Biochemist: The target is a DUF465 domain-containing protein from Hyphomicrobiales, possibly just one domain of it, and the binder is an 85-residue minibinder.

Target sequence: MNTMRPGGRAPPERPGNRAGGPCQAFEGTRVADQEQAELRLQLARLRQEHMDFDLAINAMESTGCDRLAVQRMKKKKLAIKDRLQDIEDQVIPDLTA

Starting binder: SKAAEYARRKEEIEERFNLKEAIIKLSKLLLETIKEIPSKKNRKKMMELYKKIKKEAKKAKTDEEKEKSARFYRIAIIMLIALLQ

Structure prediction before any mutation:
């Protein structure tokens, strides 16, 4: 009895909202996504660099290294922190639930 | 200055290369930086540090261990750059 099958293929459907949906692999969305991806990568690198400088400063202080060299390193660490905070302000939080 | 050049090269390595390649290139950069130390005594001490870091890097099998090895190379380079200034 159940030999009747719809032989037709369901057409590929986009539960699209508007007719323009598919060509909206459009530059605006991809550019913003690429910018955010680049910012997140830069942020990760800056966080790593900040940590590396912190550990180097601690090692230099523990060994009694030249005070001027330590001061120069602390200044560079602060510059990295400033740039890190600037990038953090530009990153859009991930709010996906 | 040489210190600024080495700092820039370290940053370029970390930006351009994956972890496995970066470790190799950071190891070479550390060795180059050590050769610039004028004091024979200090150069000898830093060569001992380099050999320890390289020995531990050869043992690294997991990505976590490799990241730790890269960190040691980076810290050593940073310390030497500060001392060369």
């Amino acid at each position: 009895m159940n030999t009747m099958r719809p032989g037709g293929r369901a057409p590929p459907e986009r539960p699209g909202n508007r007719a323009g949906g598919p060509c909206q692999a459009f530059e605006g969305t991809r550019v913003a996504d690429q910018e955010q991806a680049e910012l997140r990568l830069q942020l990760a690198r800056l966080r790593q660099e900040h940590m590396d400088f912190d550990l180097a400063i601690n090692a230099m202080e523990s060994t009694g290294c030249d005070r001027l060299a330590v001061q120069r390193m602390k200044k560079k660490k602060l510059a990295i922190k400033d740039r890190l905070q600037d990038i953090e302000d530009q990153v859009i939080p991930d709010l996906t639930a | 200055s040489k210190a600024a050049e080495y700092a820039r090269r370290k940053e370029e390595i970390e930006e351009r290369f994956n972890l496995k390649e970066a470790i190799i290139k950071l190891s070479k950069l550390l060795l180059e930086t050590i050769k610039e130390i004028p004091s024979k005594k200090n150069r000898k001490k830093m060569m001992e540090l380099y050999k320890k870091i390289k020995k531990e890097a050869k043992k690294a099998k997991t990505d976590e261990e490799k990241e730790k090895s890269a960190r040691f190379y980076r810290i050593a380079i940073i310390m030497l750059i500060a001392l060369l200034q």

What does the site look like?

Structural biologist: It is mostly helical. The target's Phe53, Leu55, Ala56, Ala59, Met60, Ala69 and Met73 form a nonpolar patch, bordered by polar residues including Arg45, Gln48, Glu49, Asp52, Asp66 and Arg72. The binder meets it mainly through helix 4. Every structure and effect on binding here comes from computation, not experiment.

Biochemist: What does Ala82Leu do in the binder's helix 4?

Structural biologist: It is expected to reduce affinity. Ala82 lies against the target's Met60 and Met73, and its backbone hydrogen-bonds to the target's Arg72. With leucine, the binder cannot be placed reliably, perhaps because the helices approach too closely for a larger side chain.

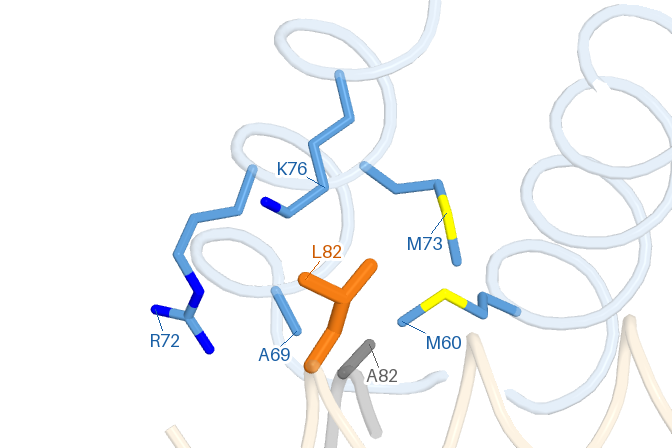
Ala82Leu, with the old side chain in gray, the new one in orange, and target Met60, Ala69, Arg72, Met73 and Lys76 in blue. These views use one predicted model apiece and draw its polar contacts as dashes; the description keeps to bonds found in a majority of the models.

Biochemist: And Ile75Lys, on the same helix?

Structural biologist: Predicted affinity falls. Ile75 rests on the target's Leu55 and Ala56, a nonpolar surface that would offer little compensation for burying a charge. That is an inference, since the lysine design has no dependable binding geometry.

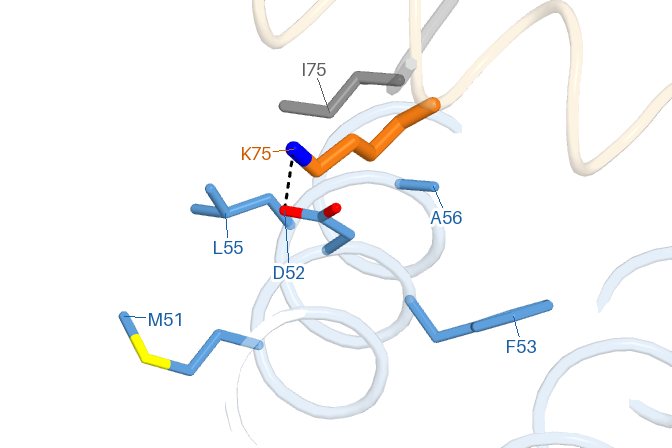
Ile75Lys with target Asp52, Leu55 and Ala56.

Biochemist: What about Ile78Val?

Structural biologist: This mutation is also expected to reduce affinity. Ile78, in helix 4, sits among the target's Asp52, Phe53, Ala56 and Met73. Valine is one carbon smaller and may underfill that space, though its placement is uncertain.

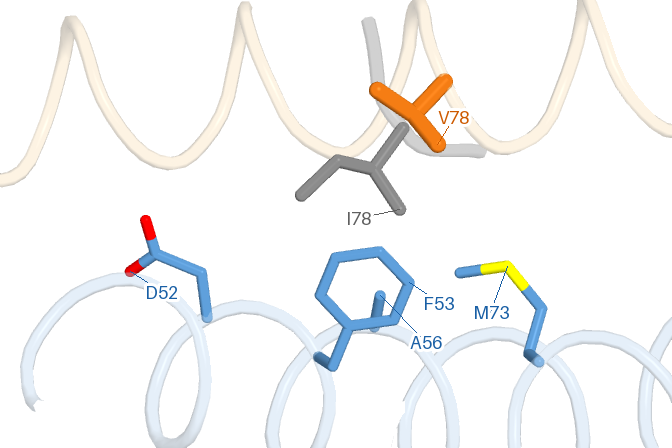
Ile78Val among target Asp52, Phe53, Ala56 and Met73.

Biochemist: How does Ile75Phe fare?

Structural biologist: Weaker binding is predicted, and no convincing complex emerges. Phenylalanine keeps the position hydrophobic, so that property alone seems insufficient. Its rigid ring may be too large for the spot isoleucine occupies against the target's Leu55 and Ala56.

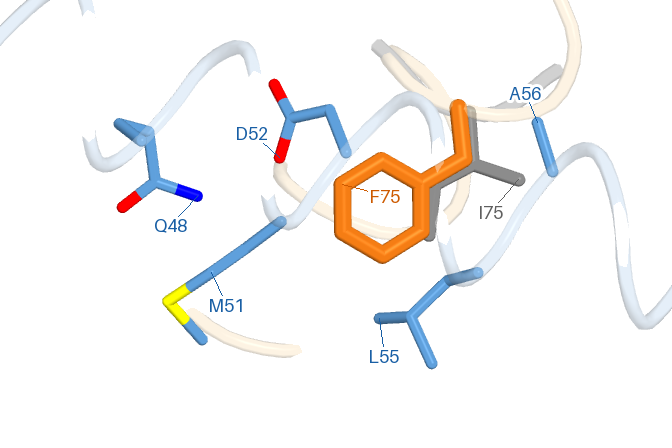
Ile75Phe beside target Met51, Asp52, Leu55 and Ala56.

Biochemist: What happens with Arg71Trp?

Structural biologist: The expected effect is reduced affinity. Arg71, earlier in helix 4, only grazes the target's Met51, Asp52 and Leu55. A bulky ring may suit this partly polar edge less than a flexible, positive side chain, but the tryptophan complex is too uncertain to show why.

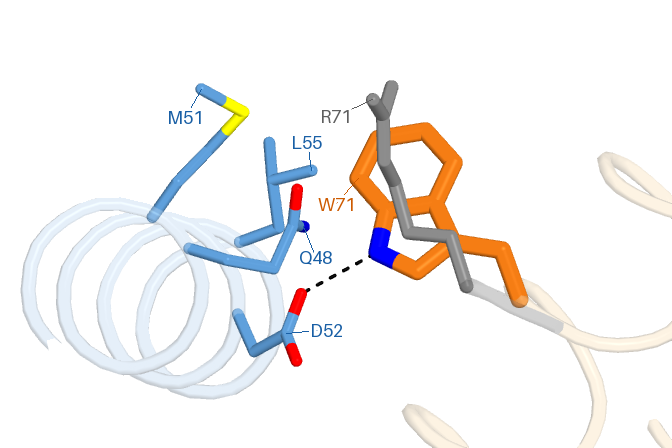
Arg71Trp near target Gln48, Met51, Asp52 and Leu55.

Biochemist: And Arg74Leu?

Structural biologist: Affinity is expected to stay about the same. Arg74, on helix 4, leans on the target's Gln48 and forms a salt bridge with its Asp52. Leucine makes no lasting contact, and the binder sits differently, so this does not show that arginine is dispensable in the original arrangement. The mutation is not kept.

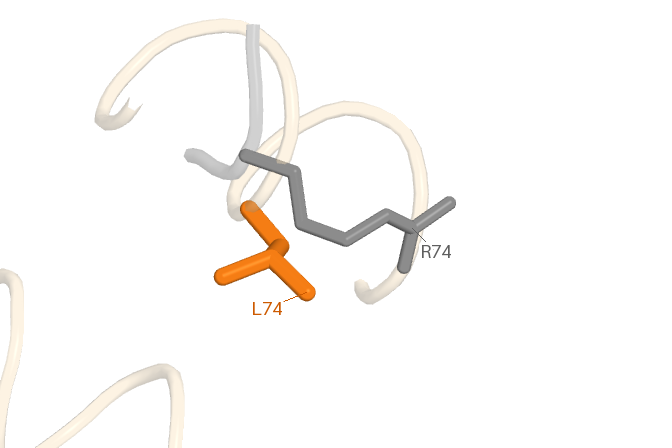
Arg74Leu, with the old binder laid onto the new pose and no target residue close enough to draw.

Biochemist: What does reversing a charge with Arg71Asp do?

Structural biologist: It is predicted to reduce affinity. Arginine's light contacts give way to an unresolved binding mode, plausibly because aspartate brings a negative charge near the target's Asp52. The starting sequence remains the working design.

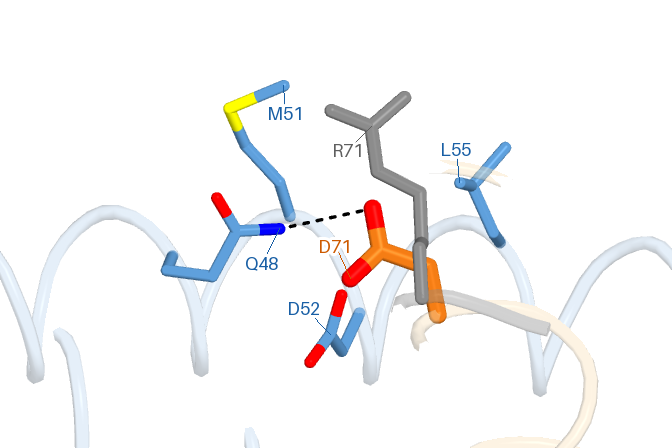
Arg71Asp near target Gln48, Met51, Asp52 and Leu55.

Biochemist: How about Glu11Gln, in the binder's helix 1?

Structural biologist: That is expected to enhance affinity, and it enters the working design. Glu11 sits near the target's Glu49, putting like charges together. Glutamine is similar in size but neutral, and has no persistent target contact, so the gain probably comes from removing repulsion.

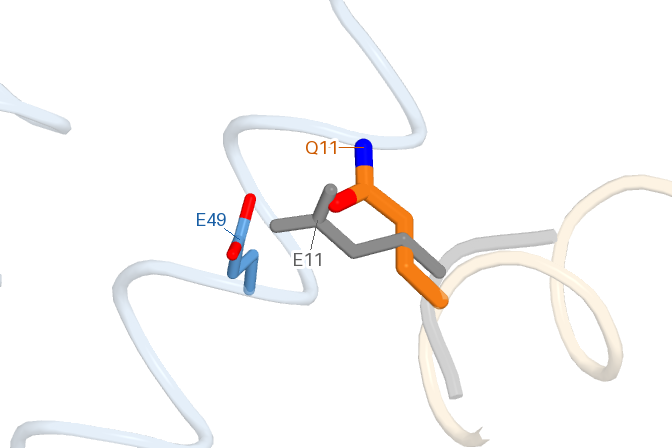
Glu11Gln with target Glu49.

Biochemist: On that background, what does Arg74Asp do?

Structural biologist: A large loss of affinity is predicted. The salt bridge to the target's Asp52 is no longer possible, and an acid would face an acid. Repulsion is a likely cause, although the binder's position is unreliable.

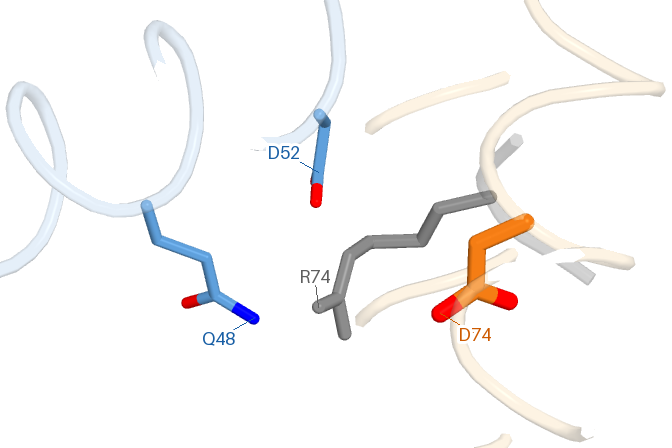
Arg74Asp beside target Gln48 and Asp52.

Biochemist: And Arg74Ser?

Structural biologist: It too is expected to reduce affinity, though less severely, and its docking is uncertain. Serine adds no negative charge, but is probably too short to replace arginine against the target's Gln48 and Asp52. Arg74 stays.

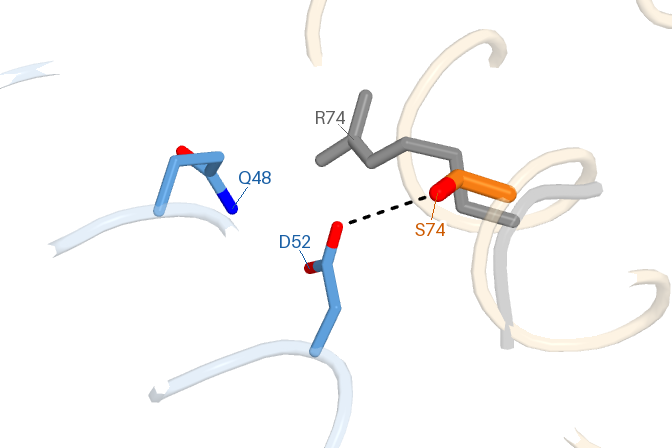
Arg74Ser beside target Gln48 and Asp52.

Biochemist: What about Ile75Val?

Structural biologist: This is expected to enhance affinity greatly. Valine keeps isoleucine's contacts with the target's Leu55 and Ala56 and adds its Asp52, while binder Ala82 now reaches target Ala69. The smaller nonpolar side chain may let helix 4 settle closer, which would also fit the results with lysine and phenylalanine. The working design becomes Glu11Gln/Ile75Val.

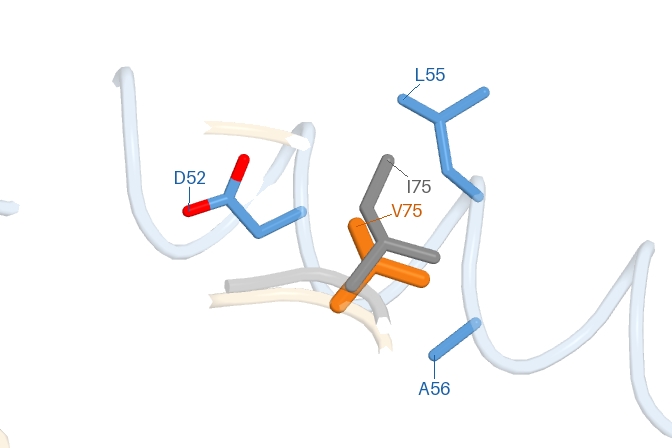
Ile75Val against target Asp52, Leu55 and Ala56.

Biochemist: How does Arg71Ser compare with that?

Structural biologist: Predicted affinity drops sharply. Arg71 now lies against the target's Leu55, whereas serine only brushes that residue and Asp52. The binder's Ala82, Leu83 and Gln85 also lose the target's Ala69, Met60 and Arg72, respectively. Arginine's long, flexible, positive side chain may help seat the whole helix.

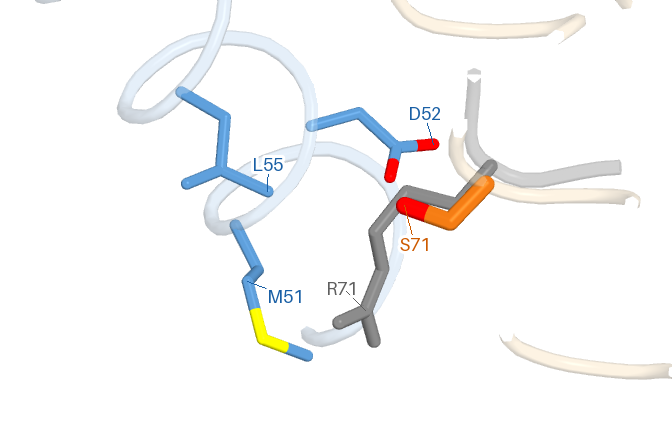
Arg71Ser near target Met51, Asp52 and Leu55.

Biochemist: And next door, Phe72Lys?

Structural biologist: Essentially no change in affinity is expected. Neither side chain engages the target consistently, which probably explains why such different chemistry is tolerated. The working design keeps Phe72.

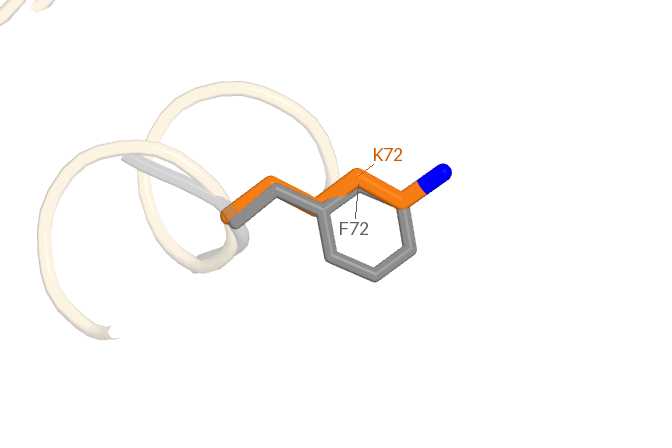
Phe72Lys, with no target residue near enough to show.

Biochemist: What does Val75Arg do?

Structural biologist: It is expected to reduce affinity greatly. Valine fits against the target's Asp52, Leu55 and Ala56, while the arginine design finds no trustworthy placement. Arginine could in principle pair with that aspartate, but its bulk and charge seem ill suited to this tight spot.

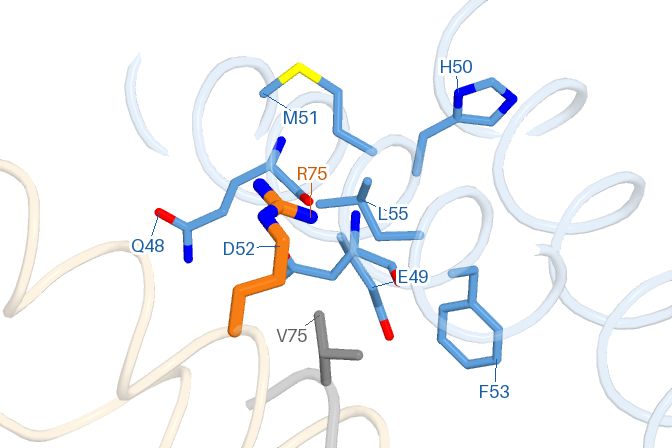
Val75Arg laid onto the earlier design's pose, with target residues including Glu49, Asp52 and Leu55.

Biochemist: What about Ile78Val now that the binder has Val75?

Structural biologist: Much weaker binding is predicted. Valine retains the target's Phe53 and Ala56 but loses its Asp52 and Met73, and binder Ala82 parts from target Ala69. Isoleucine's extra carbon appears necessary to span this space. The same substitution thus has opposite predicted effects one helical turn apart.

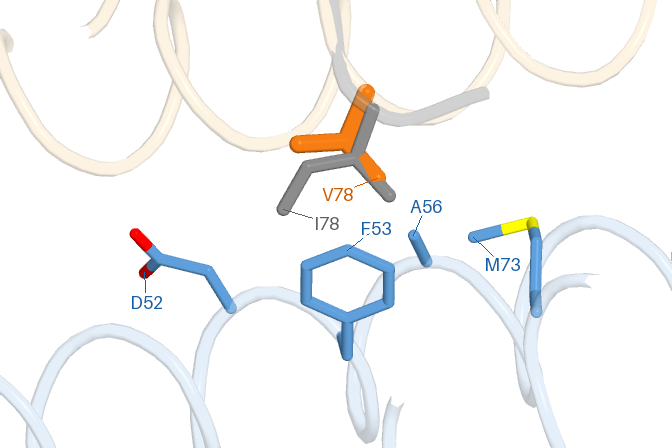
Ile78Val with target Asp52, Phe53, Ala56 and Met73.

Biochemist: How does Leu80Ala, also in helix 4, fare?

Structural biologist: Enhanced affinity is expected, and the mutation joins the working design. Neither leucine nor alanine keeps in touch with the target. Elsewhere, binder Glu14 and Asn42 gain hydrogen bonds to target Gln48 and Asp66, respectively, and binder Glu15 gains a salt bridge with target Arg45. The binder's helices may shift slightly, but the local contacts do not explain the gain.

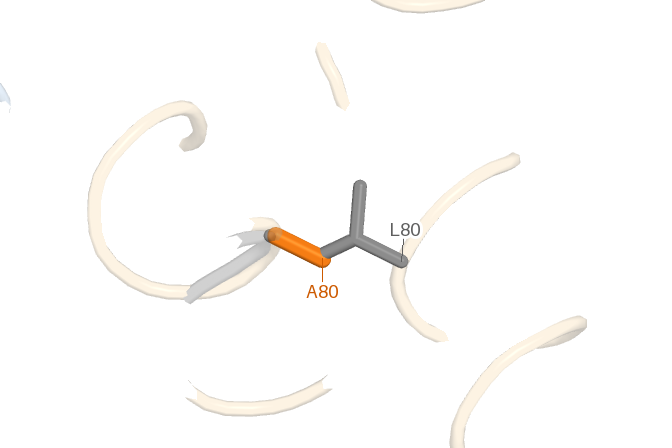
Leu80Ala, with no target residue within drawing range.

Biochemist: And Leu83Lys, near the end of that helix?

Structural biologist: That is expected to reduce affinity. Leu83 nestles against the target's Met60, Asp66 and Ala69, while lysine merely skims its Met60 and Cys65. The binder's Asn42, Ile78 and Ala82 also lose the target's Asp66, Met73 and Ala69, respectively. Nonpolar packing seems more useful here than a positive charge near the aspartate, so leucine stays.

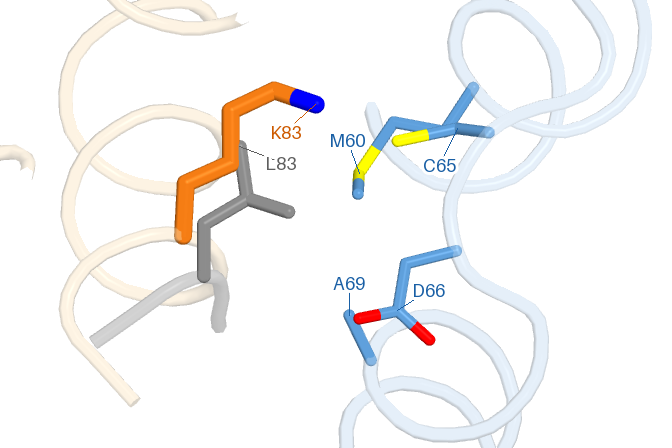
Leu83Lys among target Met60, Cys65, Asp66 and Ala69.

Biochemist: What happens with Gln85Glu, at the binder's C terminus?

Structural biologist: Expected affinity is about unchanged, and glutamine is retained. Glutamate preserves the contact with the target's Arg72 and adds a salt bridge to it. However, binder Glu15 loses its bridge to target Arg45, and binder Asn42 its hydrogen bond to target Asp66, so the effects may cancel.

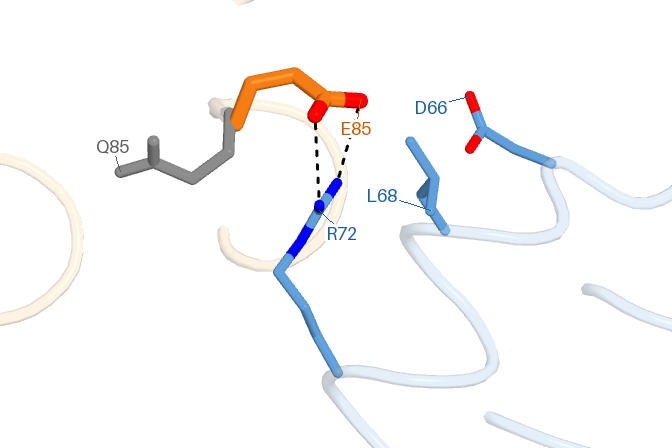
Gln85Glu near target Asp66, Leu68 and Arg72.

Biochemist: What about Met79Ala?

Structural biologist: A steep reduction in affinity is expected. Met79 stretches from helix 4 across the target's Ala56, Ala59 and Met60, and alanine reaches only Met60. Binder Asn42 loses its hydrogen bond too. Binder Glu14 no longer sits near the like charge of target Asp52, but that apparently cannot offset the lost packing.

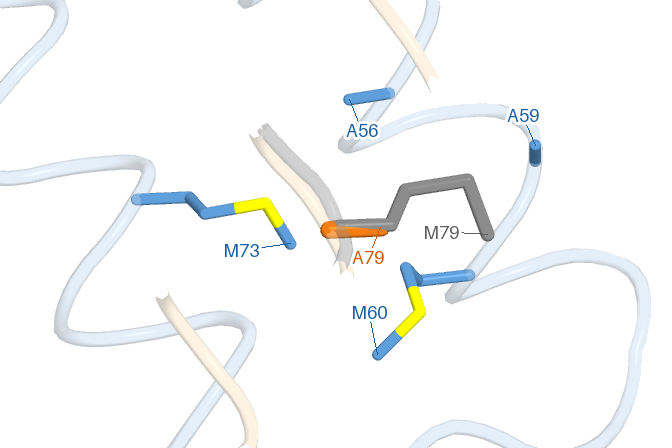
Met79Ala with target Ala56, Ala59, Met60 and Met73.

Biochemist: Which design comes out best overall?

Structural biologist: Glu11Gln/Ile75Val/Leu80Ala, which has a confidently modelled interface and is expected to bind far more strongly than the start.

Its sequence is: SKAAEYARRKQEIEERFNLKEAIIKLSKLLLETIKEIPSKKNRKKMMELYKKIKKEAKKAKTDEEKEKSARFYRVAIIMAIALLQ

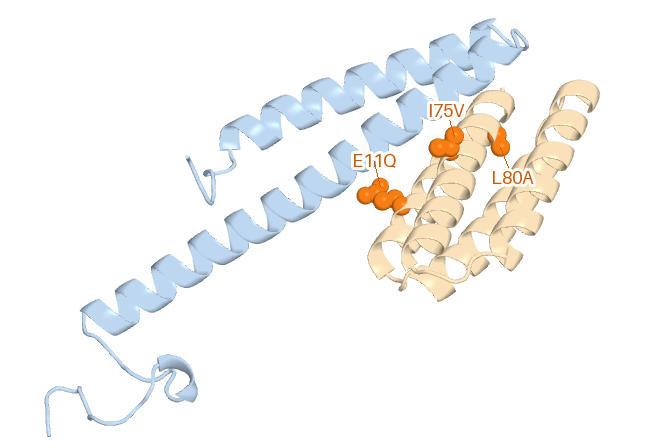
The whole final complex, with the target pale blue, the binder pale orange, and the side chains changed by Glu11Gln/Ile75Val/Leu80Ala as orange spheres.

Biochemist: So what does this target want from a binder?

Structural biologist: The predictions favor a helix with a closely sized nonpolar face. On the binder, that means small residues at Val75 and Ala82, with the longer Ile78, Met79 and Leu83 covering the patch around the target's Phe53, Ala56, Met60 and Met73. At the edge, they favor binder Arg71 against target Leu55 and binder Arg74 paired with target Asp52. They also prefer a neutral Gln11 and a small Ala80 in the binder, the latter accompanied by polar links from its Glu14, Glu15 and Asn42.

They disfavor bulk at binder positions 75 and 82, positive charge at 75 and 83, shorter side chains at 78 and 79, and acids at 11, 71 and 74, near the target's own acidic residues.